A tryptophan sits on the strands of CyaY, an iron-sulfur cluster assembly protein from Mannheimia succiniciproducens, amid the site that a 64-residue minibinder faces with its second and third helices.

Target sequence: MNIAEFHQNIDQIWDSIEEQLENQDIDADCERQGAVFTITFENRTQIVINKQEPLLELWLASKLGGFHFSYKNGDWLNYEGKRFWDCLAQACAAHGEEVSFA

Starting binder: SLRAKLYRKLAQLPPLLELFVRLVKSRVEEKENDGNATKKQVDRFIELLIKLVEQELRIYKMLQ

This is the structural model for those sequences.
Amino acid sequence: MNIAEFHQNIDQIWDSIEEQLENQDIDADCERQGAVFTITFENRTQIVINKQEPLLELWLASKLGGFHFSYKNGDWLNYEGKRFWDCLAQACAAHGEEVSFA
Amino acid sequence: SLRAKLYRKLAQLPPLLELFVRLVKSRVEEKENDGNATKKQVDRFIELLIKLVEQELRIYKMLQ
Repeated sequence: MNIAEFHQNIDQIWDSIEEQLENQDIDADCERQGAVFTITFENRTQIVINKQEPLLELWLASKLGGFHFSYKNGDWLNYEGKRFWDCLAQACAAHGEEVSFA
Repeated sequence: SLRAKLYRKLAQLPPLLELFVRLVKSRVEEKENDGNATKKQVDRFIELLIKLVEQELRIYKMLQ
């Protein structure tokens, strides 16, 4: 995965997050600032998703802690083999919102 | 040195980020041993990693 593909892939993930939260009527605000995507929930807690370009990694920070994902065979996987989307759903649940990501 | 500064910042990360710390150190060694990388390119790479680790420390503390 080159740098351009890295940004294009993650930008599509960010677009998909916003769309899926809206389609499920989740009360959360999304903000993009540079390499950082922030989800702020109604209870004012946050999930932070960050592009780590020097490492070609995706960072997910929430109440559950910090998780790093590498792109492998079409999926963003952490070192335990968990998919980014599954970890994001778990993080949203910890922040009080039950969300299904497809 | 820039490497020493980076390693001091990595030491401030919580223990559950140990695998991330190992990845960062491995990438620094790889870059330093790259026969095609200039000193300026290595220094720039390490500077970017310092900023990355500083941002992760701020975010982690904010979410606590």

Every structure and binding effect described here is a computational prediction, not a measurement. Mutations are always in the binder, and each mutant is built on and compared with the best design so far.

## Mutant 1: L49I

Q: Leu49, on the binder's third helix, rests against target Leu55. Is the L49I mutant worse at binding than the starting design?

A: No, they're predicted to be comparable, so leucine stays. Isoleucine touches target Pro54 as well as Leu55, and probably does the same hydrophobic job.

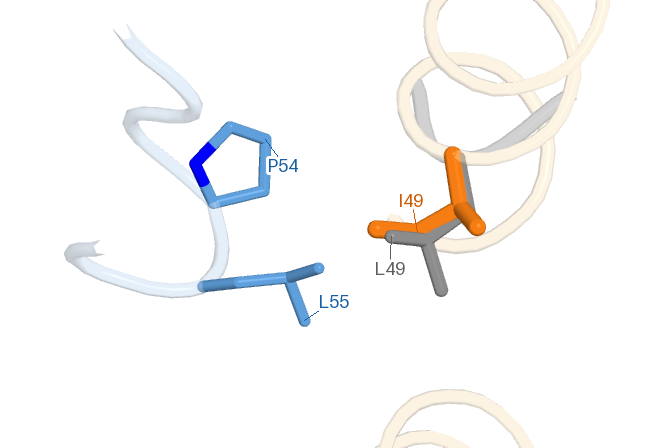
L49I beside target Pro54 and Leu55, with the old side chain gray, the new one orange and target residues blue. Dashes in these pictures mark polar contacts in a single prediction; only those that persist from model to model count as bonds in the text.

## Mutant 2: L63P

Q: Leu63, near the end of that helix, lies against target Gln46 and Ala61. Does L63P do anything to binding at all?

A: Yes, it weakens predicted binding and is dropped. No reliable pose emerges. Proline lacks a backbone amide hydrogen and may fray the helix.

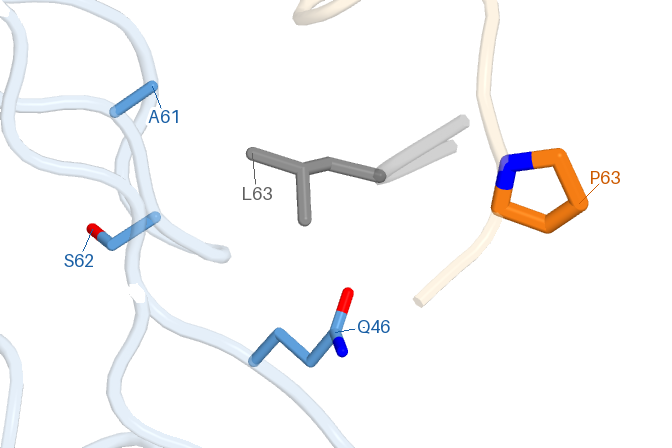
L63P overlaid on the earlier pose, near target Gln46, Ala61 and Ser62.

## Mutant 3: F20Y/L63K

Q: Phe20, on the binder's second helix, touches target Leu55 and His68, while binder Leu63 meets target Gln46 and Ala61. Does F20Y/L63K help or hurt?

A: It hurts in the prediction, and neither mutation is kept. The binder cannot be placed with confidence. Both mutations bring polar groups into packed positions, so either could be responsible.

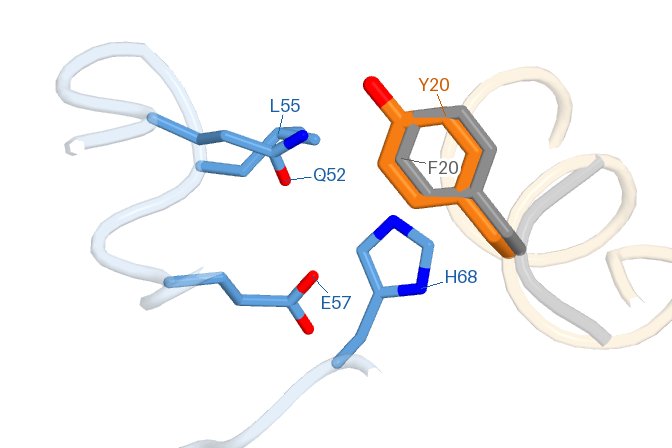
F20Y overlaid on the earlier pose, near target Gln52, Leu55, Glu57 and His68.

## Mutant 4: L48A/L63V

Q: On the binder's third helix, Leu48 only grazes target Pro54, and Leu63 contacts target Gln46 and Ala61. Is L48A/L63V worse at binding than the best design so far?

A: No, it's predicted to be better, and both mutations carry forward. Val63 meets target Ala61 and Ser62, while binder Ala48, Phe45 and Leu52 settle against target Pro54. The small alanine may let the helix approach more closely, though neither mutation is tested alone.

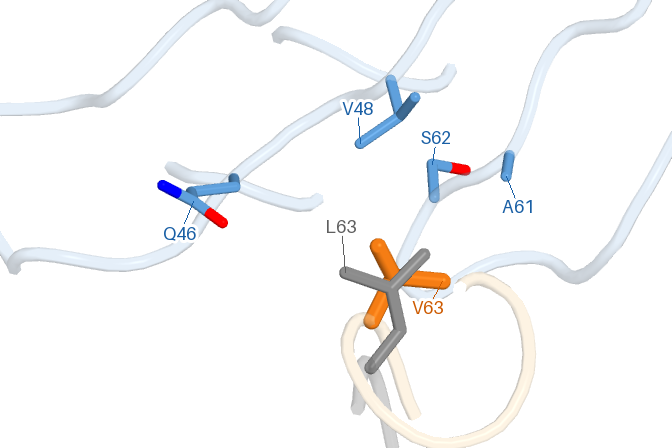
L63V with target Gln46, Val48, Ala61 and Ser62.

## Mutant 5: L19H

Q: Leu19, on the binder's second helix, leans on Tyr79 in a target loop. Does L19H affect binding at all?

A: Yes, it strengthens modelled binding and is kept. His19 still lies against the tyrosine, and binder Leu23 now reaches target Glu57. A polar ring may suit tyrosine better than leucine does.

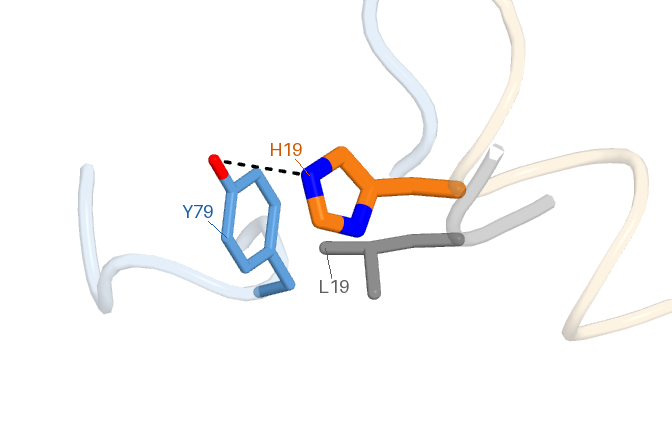
L19H beside target Tyr79.

## Mutant 6: F20H/V63L

Q: Binder Phe20 touches target Leu55 and His68, and binder Val63 now touches target Val48, Ala61 and Ser62. Does F20H/V63L help or hurt?

A: Neither, by prediction, so the pair is set aside. His20 loses target Leu55 but hydrogen-bonds to target His68, Leu63 trades target Val48 for Gln46, and binder Leu23 leaves target Glu57. Gains and losses may cancel.

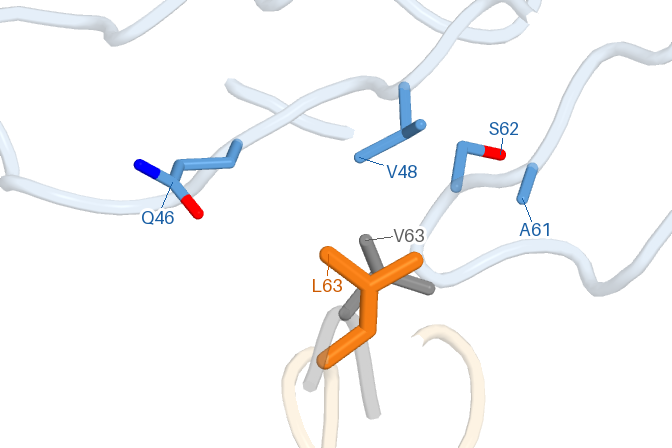
V63L with target Gln46, Val48, Ala61 and Ser62.

## Mutant 7: R27K/V63L

Q: Arg27, on the binder's second helix, rests on target Leu55, hydrogen-bonds to its backbone and forms a salt bridge with target Glu57. Binder Val63 meets target Val48, Ala61 and Ser62. Is R27K/V63L worse at binding?

A: Yes, it's predicted to be worse and is discarded. Lys27 keeps only the packing, and Leu63 trades target Ser62 for Gln46. Binder Phe45 leaves target Pro54, although binder Tyr60 gains target Trp59 and Gly66. Lysine's shorter reach may matter, but the pair leaves the cause open.

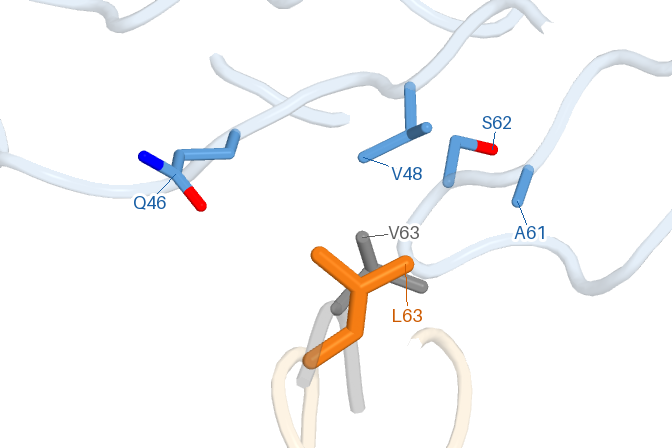
V63L among target Gln46, Val48, Ala61 and Ser62.

## Mutant 8: L49R

Q: Binder Leu49 still sits against target Leu55. Does L49R do anything to binding?

A: Yes, it greatly weakens predicted binding, so leucine remains. There is no dependable pose to inspect. Since isoleucine is tolerated, this spot probably needs a hydrophobic side chain and cannot accommodate a long, charged one.

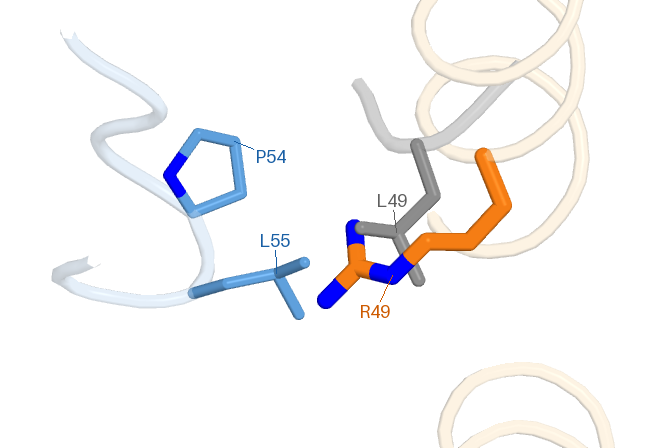
L49R with target Pro54 and Leu55.

## Mutant 9: L16F/L17E

Q: In the loop before the binder's second helix, Leu16 just brushes target Gly65 and Leu17 rests on target Gly66. Does L16F/L17E help or hurt?

A: It helps greatly in the prediction, and both mutations carry forward. Phe16 lies on target Gly65, and Glu17 touches and hydrogen-bonds to target His68. Binder Tyr60 now contacts target Trp59 and Gly66, hydrogen-bonding to the tryptophan. Binder Glu56 gives up its bond to target His68, and binder Leu23 slips off target Glu57. Glycine's exposed backbone plausibly suits a flat ring, and histidine a carboxylate, but the credit belongs to the pair.

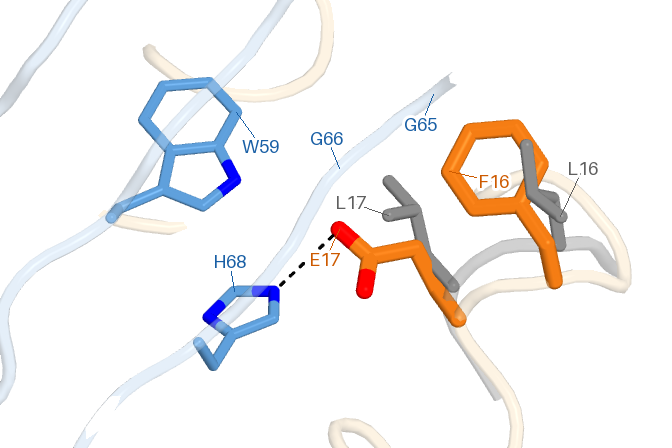
L16F/L17E with target Trp59, Gly65, Gly66 and His68.

## Mutant 10: E56M

Q: Glu56, on the binder's third helix, hydrogen-bonds to target Gln52 and lies against target Trp59. Is E56M worse at binding than the best design so far?

A: No, computed binding is comparable, and glutamate stays. Methionine keeps the tryptophan contact without the hydrogen bond, and binder Gln55 loses its bond to target Asn50. Packing may matter more here than these polar links.

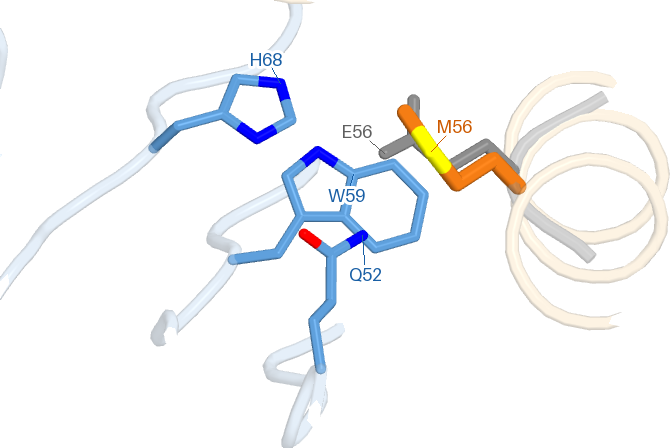
E56M with target Gln52, Trp59 and His68.

## Mutant 11: L52M/Y60F

Q: On the binder's third helix, Leu52 touches target Gln52, Pro54 and Leu55, while Tyr60 contacts target Trp59 and Gly66 and hydrogen-bonds to the former. Does L52M/Y60F change binding at all?

A: Yes, it's expected to weaken it, and is dropped. Phe60 keeps the packing but lacks the bonding hydroxyl, and Met52 loses target Pro54. Binder His19 loses a hydrogen bond to target Tyr79, while binder Val63 gains target Val48. The missing hydroxyl is a plausible cause, though it is not isolated.

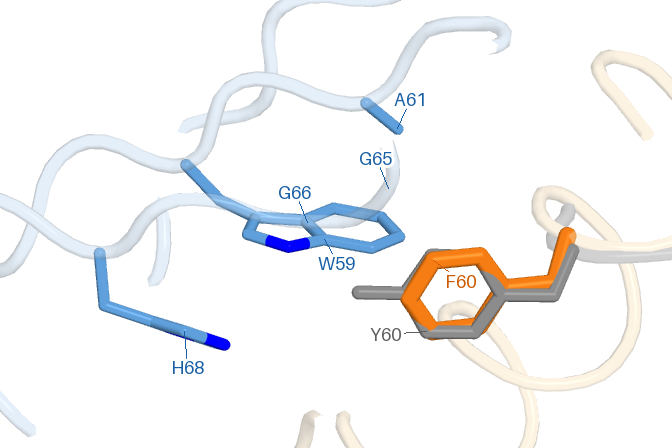
Y60F with target Trp59, Ala61, Gly65, Gly66 and His68.

## Mutant 12: L52M/E56M

Q: Binder Leu52 spans target Gln52, Pro54 and Leu55, and binder Glu56 meets target Gln52 and Trp59. Does L52M/E56M help or hurt?

A: Neither, as modelled, so nothing is adopted. Both methionines preserve the packing, and binder Ile59 and Val63 gain target Asn50 and Val48, respectively. Hydrogen bonds from binder positions 19, 27, 55 and 56 disappear, perhaps offset by the added packing.

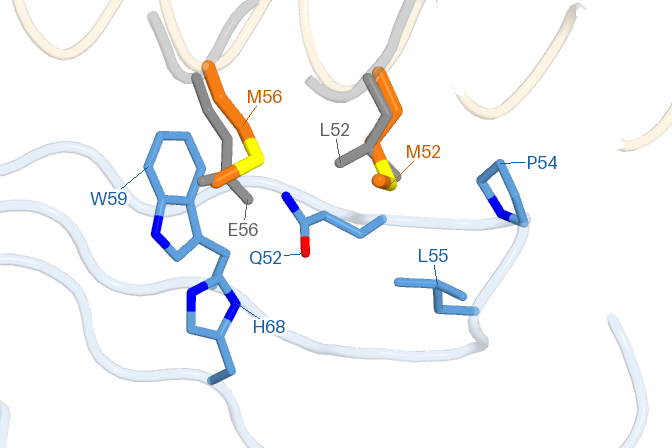
L52M/E56M with target Gln52, Pro54, Leu55, Trp59 and His68.

## Mutant 13: L52M/V63L

Q: Binder Leu52 covers target Gln52, Pro54 and Leu55, while binder Val63 currently rests on target Ser62. Is L52M/V63L worse at binding?

A: No, the predictions are comparable, and the design stands. Met52 keeps the same partners, Leu63 shifts to target Gln46 and Ala61, and binder Arg27 loses its hydrogen bond. Both mutated positions seem to accept similar hydrophobic side chains.

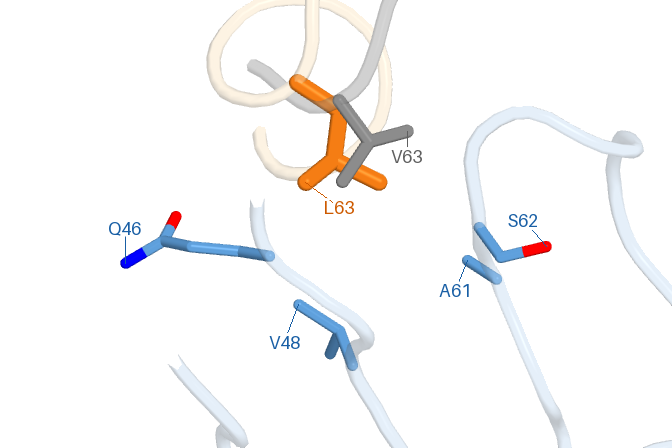
V63L near target Gln46, Val48, Ala61 and Ser62.

## Mutant 14: F20L/R27K

Q: Binder Phe20 touches target Leu55 and His68, and binder Arg27 rests on that leucine and bonds to its backbone. Does F20L/R27K do anything to binding?

A: Yes, it sharply weakens predicted binding and is rejected. Leu20 keeps only target His68, and Lys27 hardly reaches target Leu55. Binder Phe16 gains target Gly66 and binder Leu23 gains target Leu55, apparently without compensating. Withdrawing both original side chains from that leucine may explain the loss.

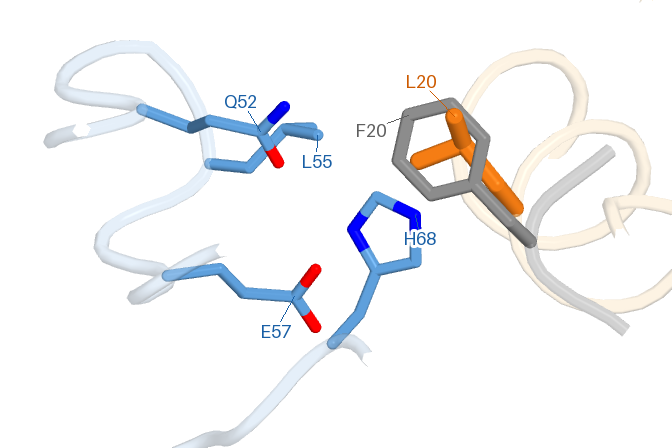
F20L with target Gln52, Leu55, Glu57 and His68.

## Mutant 15: L23K/E56M

Q: Leu23, on the binder's second helix, skims target Glu57, and binder Glu56 meets target Gln52 and Trp59. Does L23K/E56M help or hurt?

A: Neither, by prediction, and it is not kept. Lys23 forms a salt bridge with target Glu57, and Met56 retains only the tryptophan. Binder His19 and Arg27 lose hydrogen bonds, and binder Leu52 leaves target Leu55, possibly cancelling any gain.

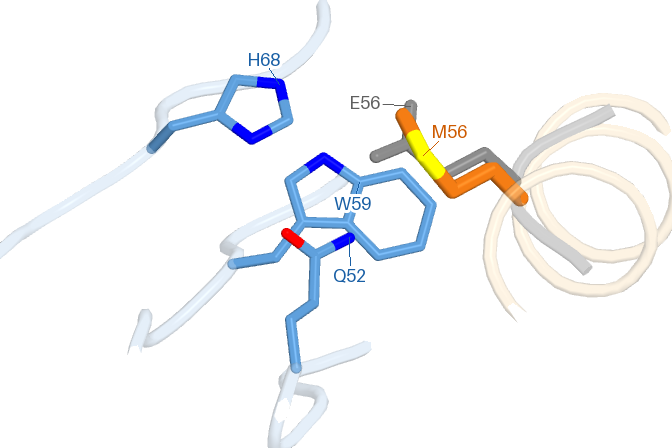
E56M near target Gln52, Trp59 and His68.

## Mutant 16: L23K/L52M

Q: Binder Leu23 grazes target Glu57, and binder Leu52 touches target Gln52, Pro54 and Leu55. Is L23K/L52M worse at binding than the best design so far?

A: No, they're computed to be comparable, so both leucines stay. Lys23 makes the salt bridge and a hydrogen bond to target Ser70, and Met52 preserves the packing. Binder His19, Arg27 and Gln55 lose hydrogen bonds, so the polar changes may simply balance.

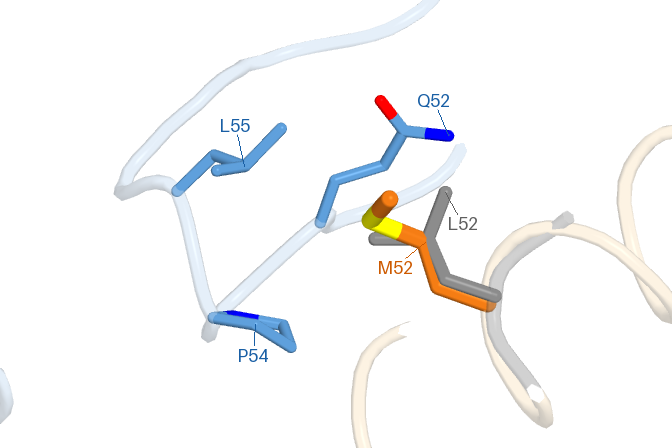
L52M with target Gln52, Pro54 and Leu55.

## What this target wants

The best design overall is mutant 9, which carries L16F/L17E/L19H/L48A/L63V and is predicted to bind far better than the start.

Its sequence: SLRAKLYRKLAQLPPFEEHFVRLVKSRVEEKENDGNATKKQVDRFIEALIKLVEQELRIYKMVQ

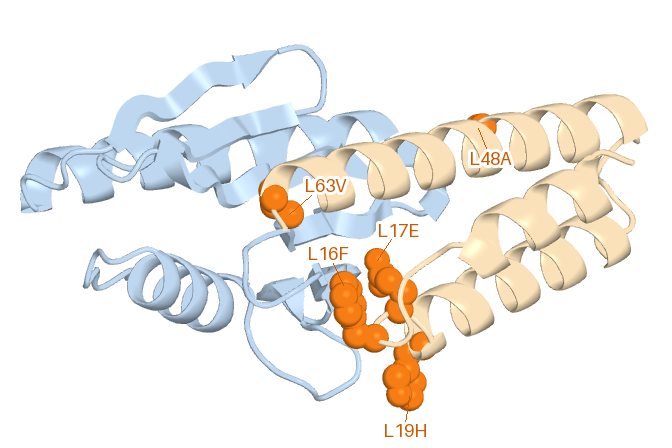
The whole final complex, with the target pale blue, the binder pale orange and side chains that differ from the start as orange spheres.

The predictions favor a largely hydrophobic cover over target Pro54 and Leu55, built from binder Phe20, Phe45, a small Ala48, leucine or isoleucine at 49 and Leu52, with Arg27 alongside. Around target Trp59, Gly65 and His68, they favor binder Tyr60 with its hydroxyl and the aromatic and acidic pairing of Phe16 and Glu17. Opposite target Tyr79, they prefer histidine to leucine at binder position 19.

Binder position 56 accepts methionine, and 63 appears to take valine or leucine, while a salt bridge from 23 brings no net predicted gain in the pairs tried. The predictions argue against arginine at 49 and proline at 63. They also disfavor F20Y/L63K, L52M/Y60F and both pairs containing R27K, although no single mutation in those pairs can be assigned the blame.